Client: The target is a DUF2493 domain-containing protein from a marine sediment metagenome: MKVIVCGDRHWIGWAAIKRELERLPSDTVIIHGAAKGADTIAGVLGVRMGLEVRVYPAEWEQFGRAAGAIRNKWMLDARPNLVLAFHNDIRRSRGTANMIGIARKKGVEVKLFED

The starting nanobody, numbered sequentially, is: QVQLQESGGGLVQAGGSLRLSCKASGIIISDFVMTWYRQAPGKERELVALISTKGPTRTVDSVKGRFTISRDNVQNTVYLEMNNLKPEDTAVYYCNAFHVELYDDYWGQGTQVTVSS

Predicted structure:
Amino acid sequence: MKVIVCGDRHWIGWAAIKRELERLPSDTVIIHGAAKGADTIAGVLGVRMGLEVRVYPAEWEQFGRAAGAIRNKWMLDARPNLVLAFHNDIRRSRGTANMIGIARKKGVEVKLFED
Amino acid sequence: QVQLQESGGGLVQAGGSLRLSCKASGIIISDFVMTWYRQAPGKERELVALISTKGPTRTVDSVKGRFTISRDNVQNTVYLEMNNLKPEDTAVYYCNAFHVELYDDYWGQGTQVTVSS
């Protein structure tokens, strides 16, 4: 099973992310975009749980304003089964809203978690 | 209707060269991030190279220096020039067009590349 984790760059709710990751199969691959907050927490927790973690950093210098969308599309092209988004107001986050928007267009399930 | 038509695949000896083409209709490729993917049997689809709307490119390390992505906006066509081909490059190669603002996401049917030793 492949799961993208995204969300607020200021997310500090380790327990919320841990709870959702613990519900996943033991062979789950965690995919994240190397952002601060939710991405980084998911990466650390994934490693602690013995899960494979795949990291897709945005290439801001090379692609400028499009880098986030390119990175998010690239992550979704890995054919994940699920996107977990941790954000209290996705309208204030261009990156999280972008991931959800692309995922919706591709028919990938999205679960949004708020604190 | 949007179509991406790949061509230029085939059988080639190791060390040889091929040029793949992806001709687009129904879109203007200069508005899209154009990407070549490949998928070998039993493997996950992987990015090979992409070219952004403004021109910068990215090529994955395994093919860097051997493969070059380019585009011709007049002919509305994207190319993948493949040199020094190896058996591990054997795969179906797919063209993709992605709009970063509208999230339109179009795929071609793929073209087979087979590299014999």

Consultant: All structures and outcomes here come from computation rather than experiment.

Client: True or false: the nanobody mutations p.Ser52Asn, p.Val100Arg and p.Tyr103Met together would boost predicted affinity.

Consultant: False; predicted affinity drops sharply. Originally, Ser52 touches target Phe63, Val100 touches target Ala69, and Tyr103 lies against target Asn98, Gly101 and Ile102, hydrogen-bonding to the first. The mutant cannot be placed reliably, and no single mutation can be blamed.

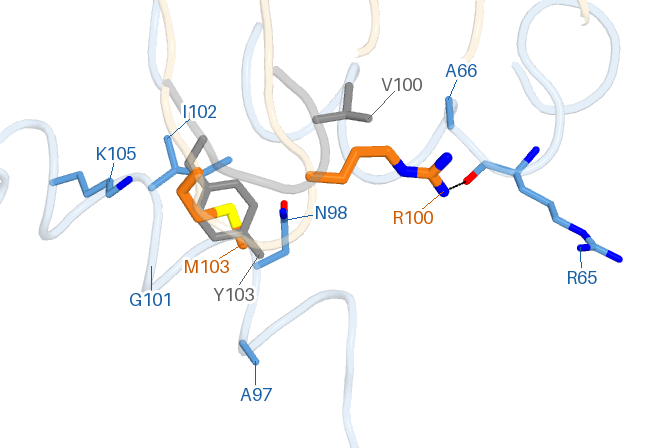
Mutations p.Tyr103Met and p.Val100Arg, old side chains gray and new orange, with target residues including Arg65, Asn98 and Ile102 in blue. The close-ups each come from a single predicted structure, whose polar contacts are dashed; the discussion ignores those that don't recur across predictions.

Client: Could you check whether p.Arg58Lys gives the target a stronger predicted partner?

Consultant: Yes, a stronger one is predicted, and it becomes the parent sequence. This CDR2 residue keeps its salt bridge to target Glu59 and its contact with Phe63, and now also reaches target Trp74. Lysine's slimmer tip may fit better beside those rings.

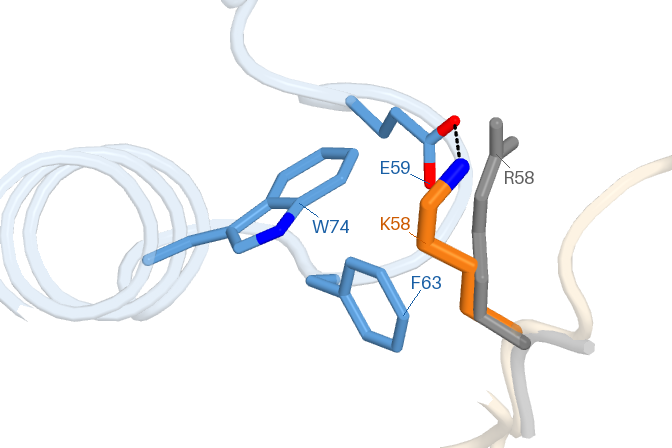
Mutation p.Arg58Lys with target Glu59, Phe63 and Trp74.

Client: I'm worried p.Val100Ile might wreck binding. Should I be?

Consultant: No, it is expected to enhance binding, and it joins the parent sequence. In CDR3, valine touches only target Ala69, while isoleucine also reaches Ala66. The extra carbon probably fills space over these small helix residues.

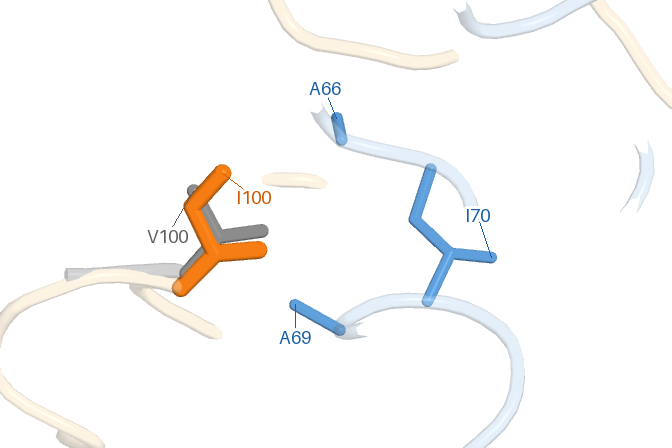
Mutation p.Val100Ile with target Ala66, Ala69 and Ile70.

Client: Claim: a mutant with p.Leu50Pro, p.Phe98His and p.Tyr103Phe is predicted to bind about as well as the parent sequence. True or false?

Consultant: True, about equally in the predictions, so the parent sequence stays. Pro50 adds target Trp74, His98 loses target Ile102, and Phe103 keeps tyrosine's current contacts. Binder Lys58 and Ile100 also lose target Trp74 and Ala66, respectively. Gains and losses may cancel.

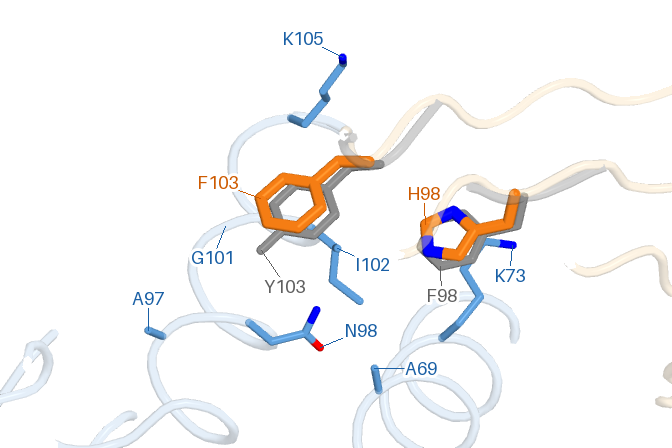
Mutations p.Tyr103Phe and p.Phe98His with target Lys73, Gly101, Ile102 and Lys105.

Client: True or false: p.Asp105Ala would raise computed affinity.

Consultant: False; computed affinity falls steeply. Asp105 in CDR3 forms salt bridges with target Lys73 and Lys106, which alanine cannot make, and no dependable bound arrangement emerges. Those bridges apparently outweigh any repulsion from nearby target Asp77.

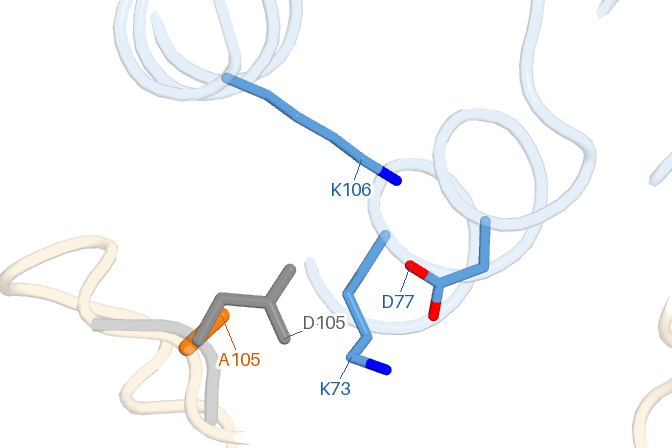
Mutation p.Asp105Ala with target Lys73, Asp77 and Lys106.

Client: Could you check whether p.Leu102Tyr makes a stronger predicted partner?

Consultant: No, an equivalent one is predicted, and it is not kept. Either residue hydrogen-bonds to target Lys105 through its own backbone, which probably explains why the side chain matters little.

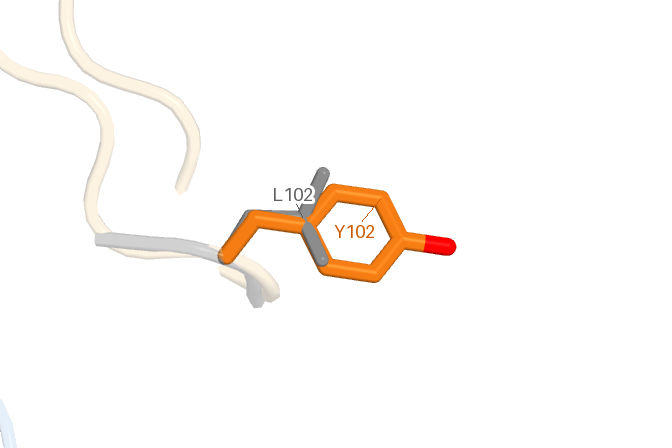
Mutation p.Leu102Tyr, with no target residue near enough to draw.

Client: Should I worry that p.Phe98Arg might ruin binding?

Consultant: Yes, binding is predicted to worsen greatly. Phe98 in CDR3 rests against target Lys73 and Ile102, whereas the mutant has no trustworthy placement. Replacing a hydrophobic ring with a positive charge beside that lysine plausibly costs packing and adds repulsion.

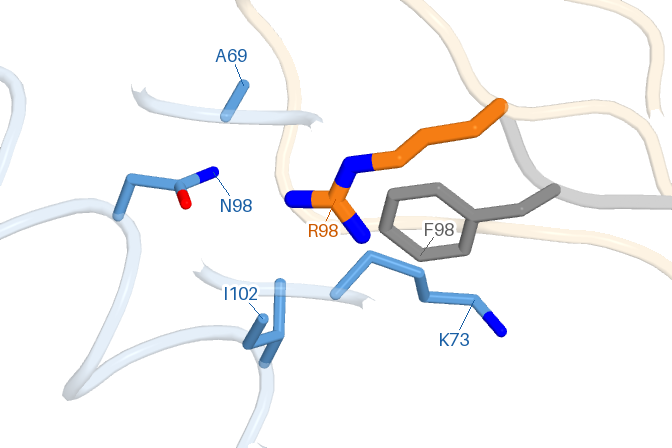
Mutation p.Phe98Arg with target Ala69, Lys73 and Ile102.

Client: Claim: combining p.Thr53Ser, p.His99Asn and p.Leu102Ser leaves predicted binding about level. True or false?

Consultant: False; the mutant is predicted to bind better, and all three enter the parent sequence. Positions 53 and 99 have no consistent target contact before or after, and Ser102 keeps the backbone hydrogen bond to target Lys105. The contacts do not explain this gain.

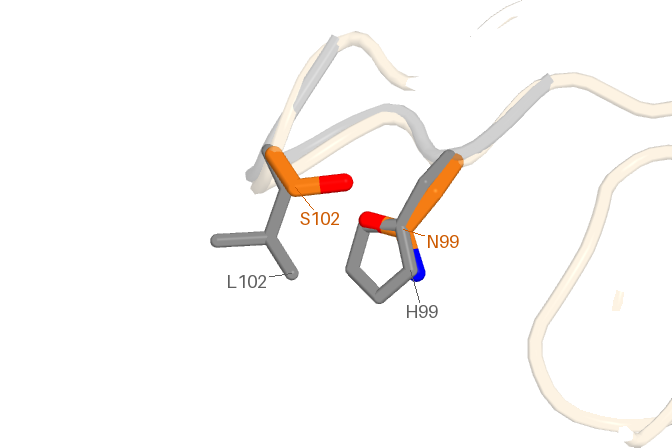
Mutations p.Leu102Ser and p.His99Asn, with no target residue near enough to draw.

Client: True or false: p.Asn96Leu would improve modelled affinity.

Consultant: False; modelled affinity goes down. Asn96 in CDR3 hydrogen-bonds to target Lys73, while leucine only grazes target Lys73 and Asp77. This charged patch seems to suit a polar amide better than a similarly sized hydrocarbon.

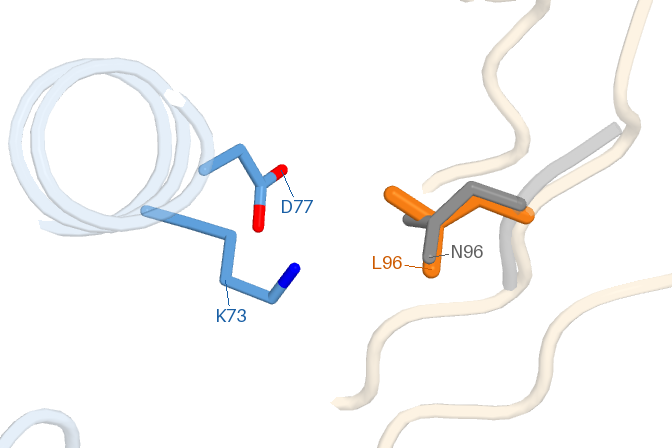
Mutation p.Asn96Leu with target Lys73 and Asp77.

Client: Could you check whether p.Ile100Tyr is expected to make a stronger partner than the parent sequence?

Consultant: No, a weaker one is expected. Tyrosine keeps target Ala69 and trades Ala66 for Ile70 and Lys73. Meanwhile, binder Val33 loses target Ile70, and binder Asp105 loses its packing against target Lys73. The large ring may be displacing its neighbours.

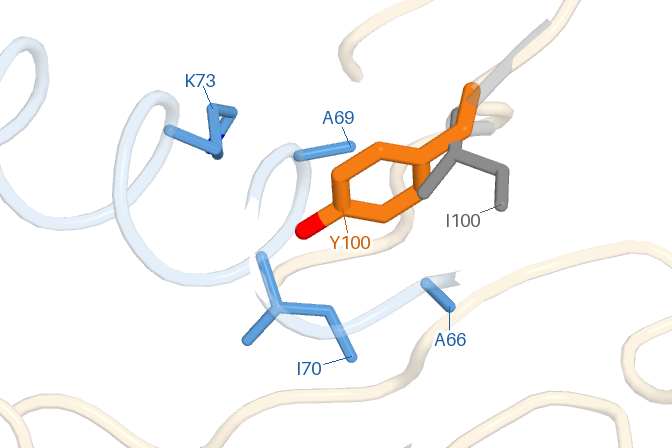
Mutation p.Ile100Tyr with target Ala66, Ala69, Ile70 and Lys73.

Client: I'm worried p.Leu50Glu might spoil binding. Should I be?

Consultant: Yes, binding is predicted to worsen. Leu50 in CDR2 sits against target Phe63. Glutamate gives that up to touch and hydrogen-bond with target Trp74. The new bond probably cannot repay the cost of putting a charge in an aromatic patch.

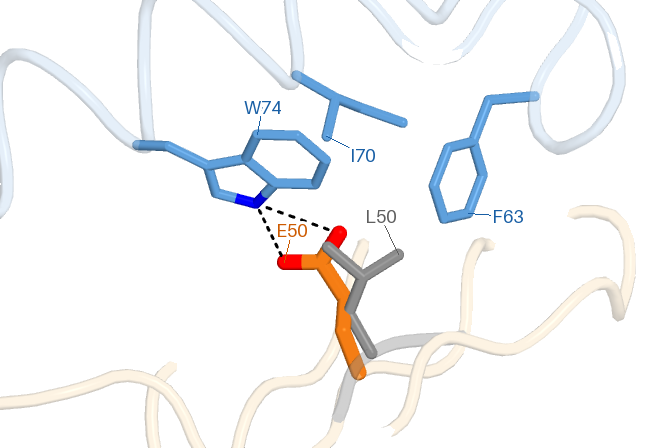
Mutation p.Leu50Glu with target Phe63, Ile70 and Trp74.

Client: Claim: a mutant carrying p.Val33Leu, p.Thr57Ile and p.Phe98Asp matches the parent sequence in predicted binding. True or false?

Consultant: False; it is predicted to bind far worse. Leu33 in CDR1 adds target Lys73, Ile57 keeps its backbone bond to target Gln62, and Asp98 gains a salt bridge to target Lys73 but loses Ile102. Binder Ile100, Tyr103 and Asp105 also shed packing, despite new contacts elsewhere. Losing the ring may unsettle CDR3, though the mutations cannot be separated.

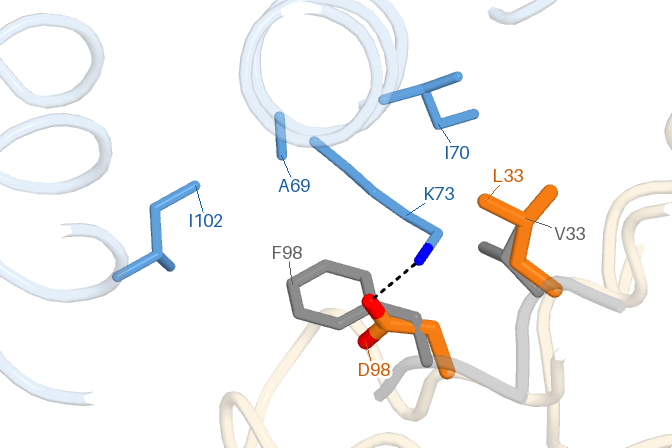
Mutations p.Phe98Asp and p.Val33Leu with target Ile70, Lys73 and Ile102.

Client: True or false: p.Tyr103Thr would boost predicted affinity.

Consultant: False; predicted affinity declines. Tyr103 in CDR3 spreads over target Gly101, Ile102 and Lys105. Threonine gains hydrogen bonds to that lysine but nestles against only the isoleucine, suggesting that broad coverage of this helix matters more.

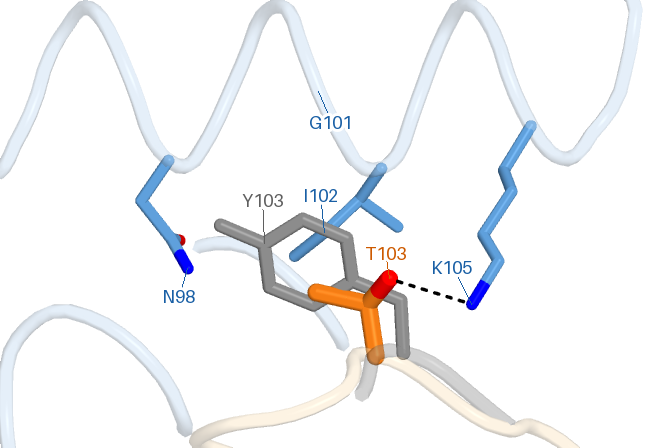
Mutation p.Tyr103Thr with target Gly101, Ile102 and Lys105.

Client: Could you check whether p.Asn96Arg yields a stronger modelled partner?

Consultant: No, the modelled partner is much weaker. Asparagine's hydrogen bond to target Lys73 gives way to a complex too uncertain to interpret. Arginine may be too long here, and its charge would likely repel that lysine.

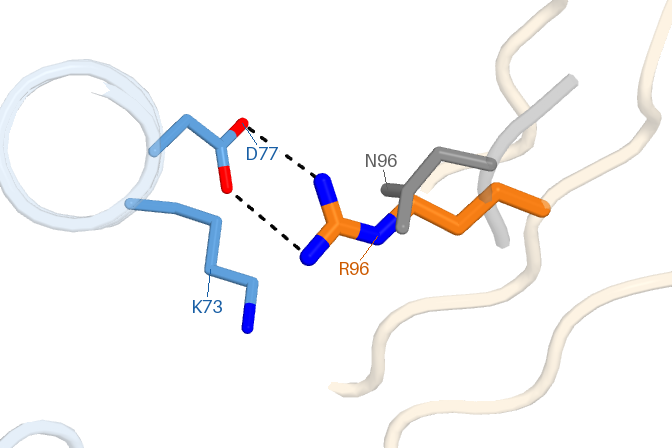
Mutation p.Asn96Arg with target Lys73 and Asp77.

Client: Should I worry about combining p.Ser52Tyr, p.Tyr103Asp and p.Asp104Asn?

Consultant: Yes, binding is predicted to weaken. Tyr52 adds target Ala66 and Ile70, but Asp103 loses target Gly101 while gaining a backbone bond to Lys105, and Asn104 forfeits the salt bridge to that lysine. Binder Pro56 and Phe98 also lose contacts. The CDR3 losses may dominate, but none is isolated.

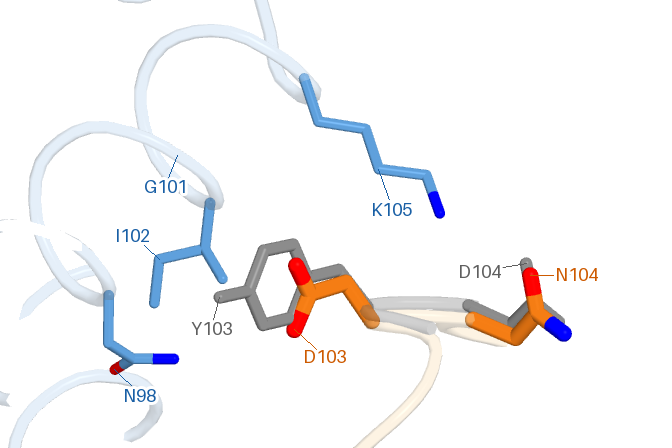
Mutations p.Tyr103Asp and p.Asp104Asn with target Gly101, Ile102 and Lys105.

Client: Claim: p.Asp31Glu, p.Phe98Trp and p.Tyr103Glu together leave computed binding about unchanged. True or false?

Consultant: False; computed binding is far worse. Position 31 has no lasting contact either way, Trp98 swaps target Ile102 for Ala69, and Glu103 loses target Gly101. Binder Ile100 loses target Ala69, and binder Asp104 loses its salt bridge. Together the mutations may shift CDR3.

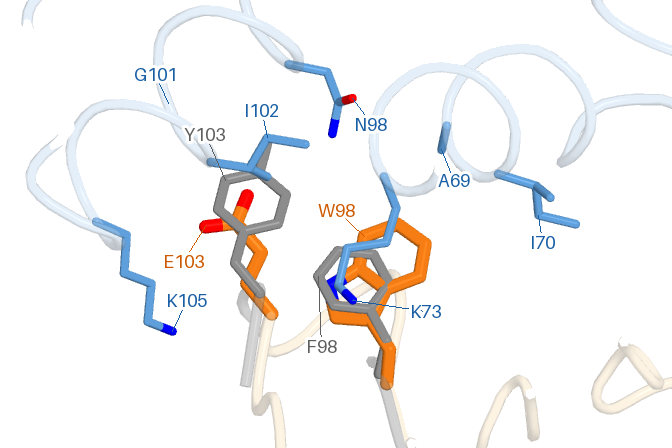
Mutations p.Tyr103Glu and p.Phe98Trp with target Ala69, Lys73, Ile102 and Lys105.

Client: True or false: p.Asp105Thr would increase expected affinity.

Consultant: False; expected affinity drops heavily. The salt bridges to target Lys73 and Lys106 vanish, threonine merely brushes the latter, and binder Trp107 loses target Asp77. As with alanine, the missing negative charge is the likely cause.

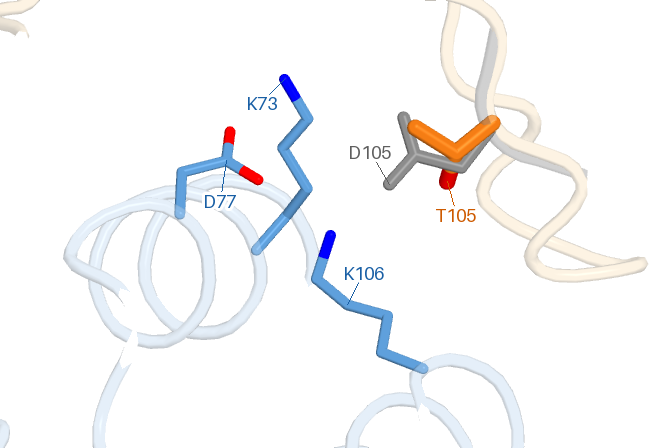
Mutation p.Asp105Thr with target Lys73, Asp77 and Lys106.

Client: Which design is best overall?

Consultant: The one carrying p.Thr53Ser, p.Arg58Lys, p.His99Asn, p.Val100Ile and p.Leu102Ser. It is predicted to bind far better than the start, with a confidently modelled interface: QVQLQESGGGLVQAGGSLRLSCKASGIIISDFVMTWYRQAPGKERELVALISSKGPTKTVDSVKGRFTISRDNVQNTVYLEMNNLKPEDTAVYYCNAFNIESYDDYWGQGTQVTVSS

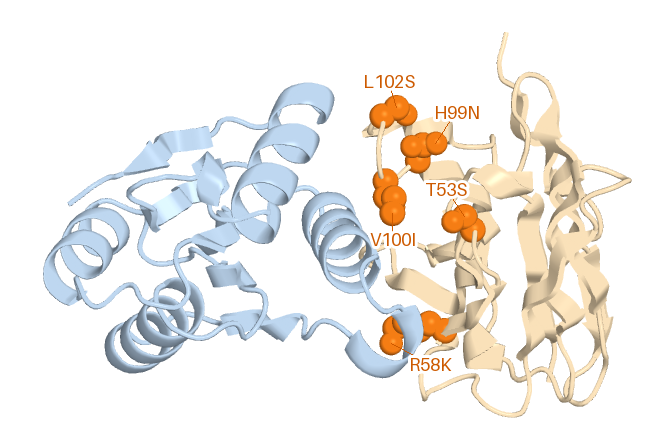
The final complex, target pale blue and binder pale orange, with side chains that differ from the start as orange spheres.

Client: What does this target want from a binder?

Consultant: The predictions favor a CDR3 that complements the target's lysines: Asp105 bridging target Lys73 and Lys106, a compact polar Asn96 bonding to target Lys73, and probably Asp104 pairing with target Lys105. They also favor rings at binder positions 98 and 103 over target Ile102, and a medium hydrophobic residue, isoleucine, at 100 against target Ala66 and Ala69. In CDR2, they favor Leu50 against target Phe63, and Lys58 reaching target Glu59 and Trp74. Binder position 102 contacts through its backbone and appears tolerant.

The predictions argue against arginine at 96 or 98, leucine at 96, a neutral residue at 105, glutamate at 50, a bulky ring at 100, and trading the ring at 103 for a small polar side chain.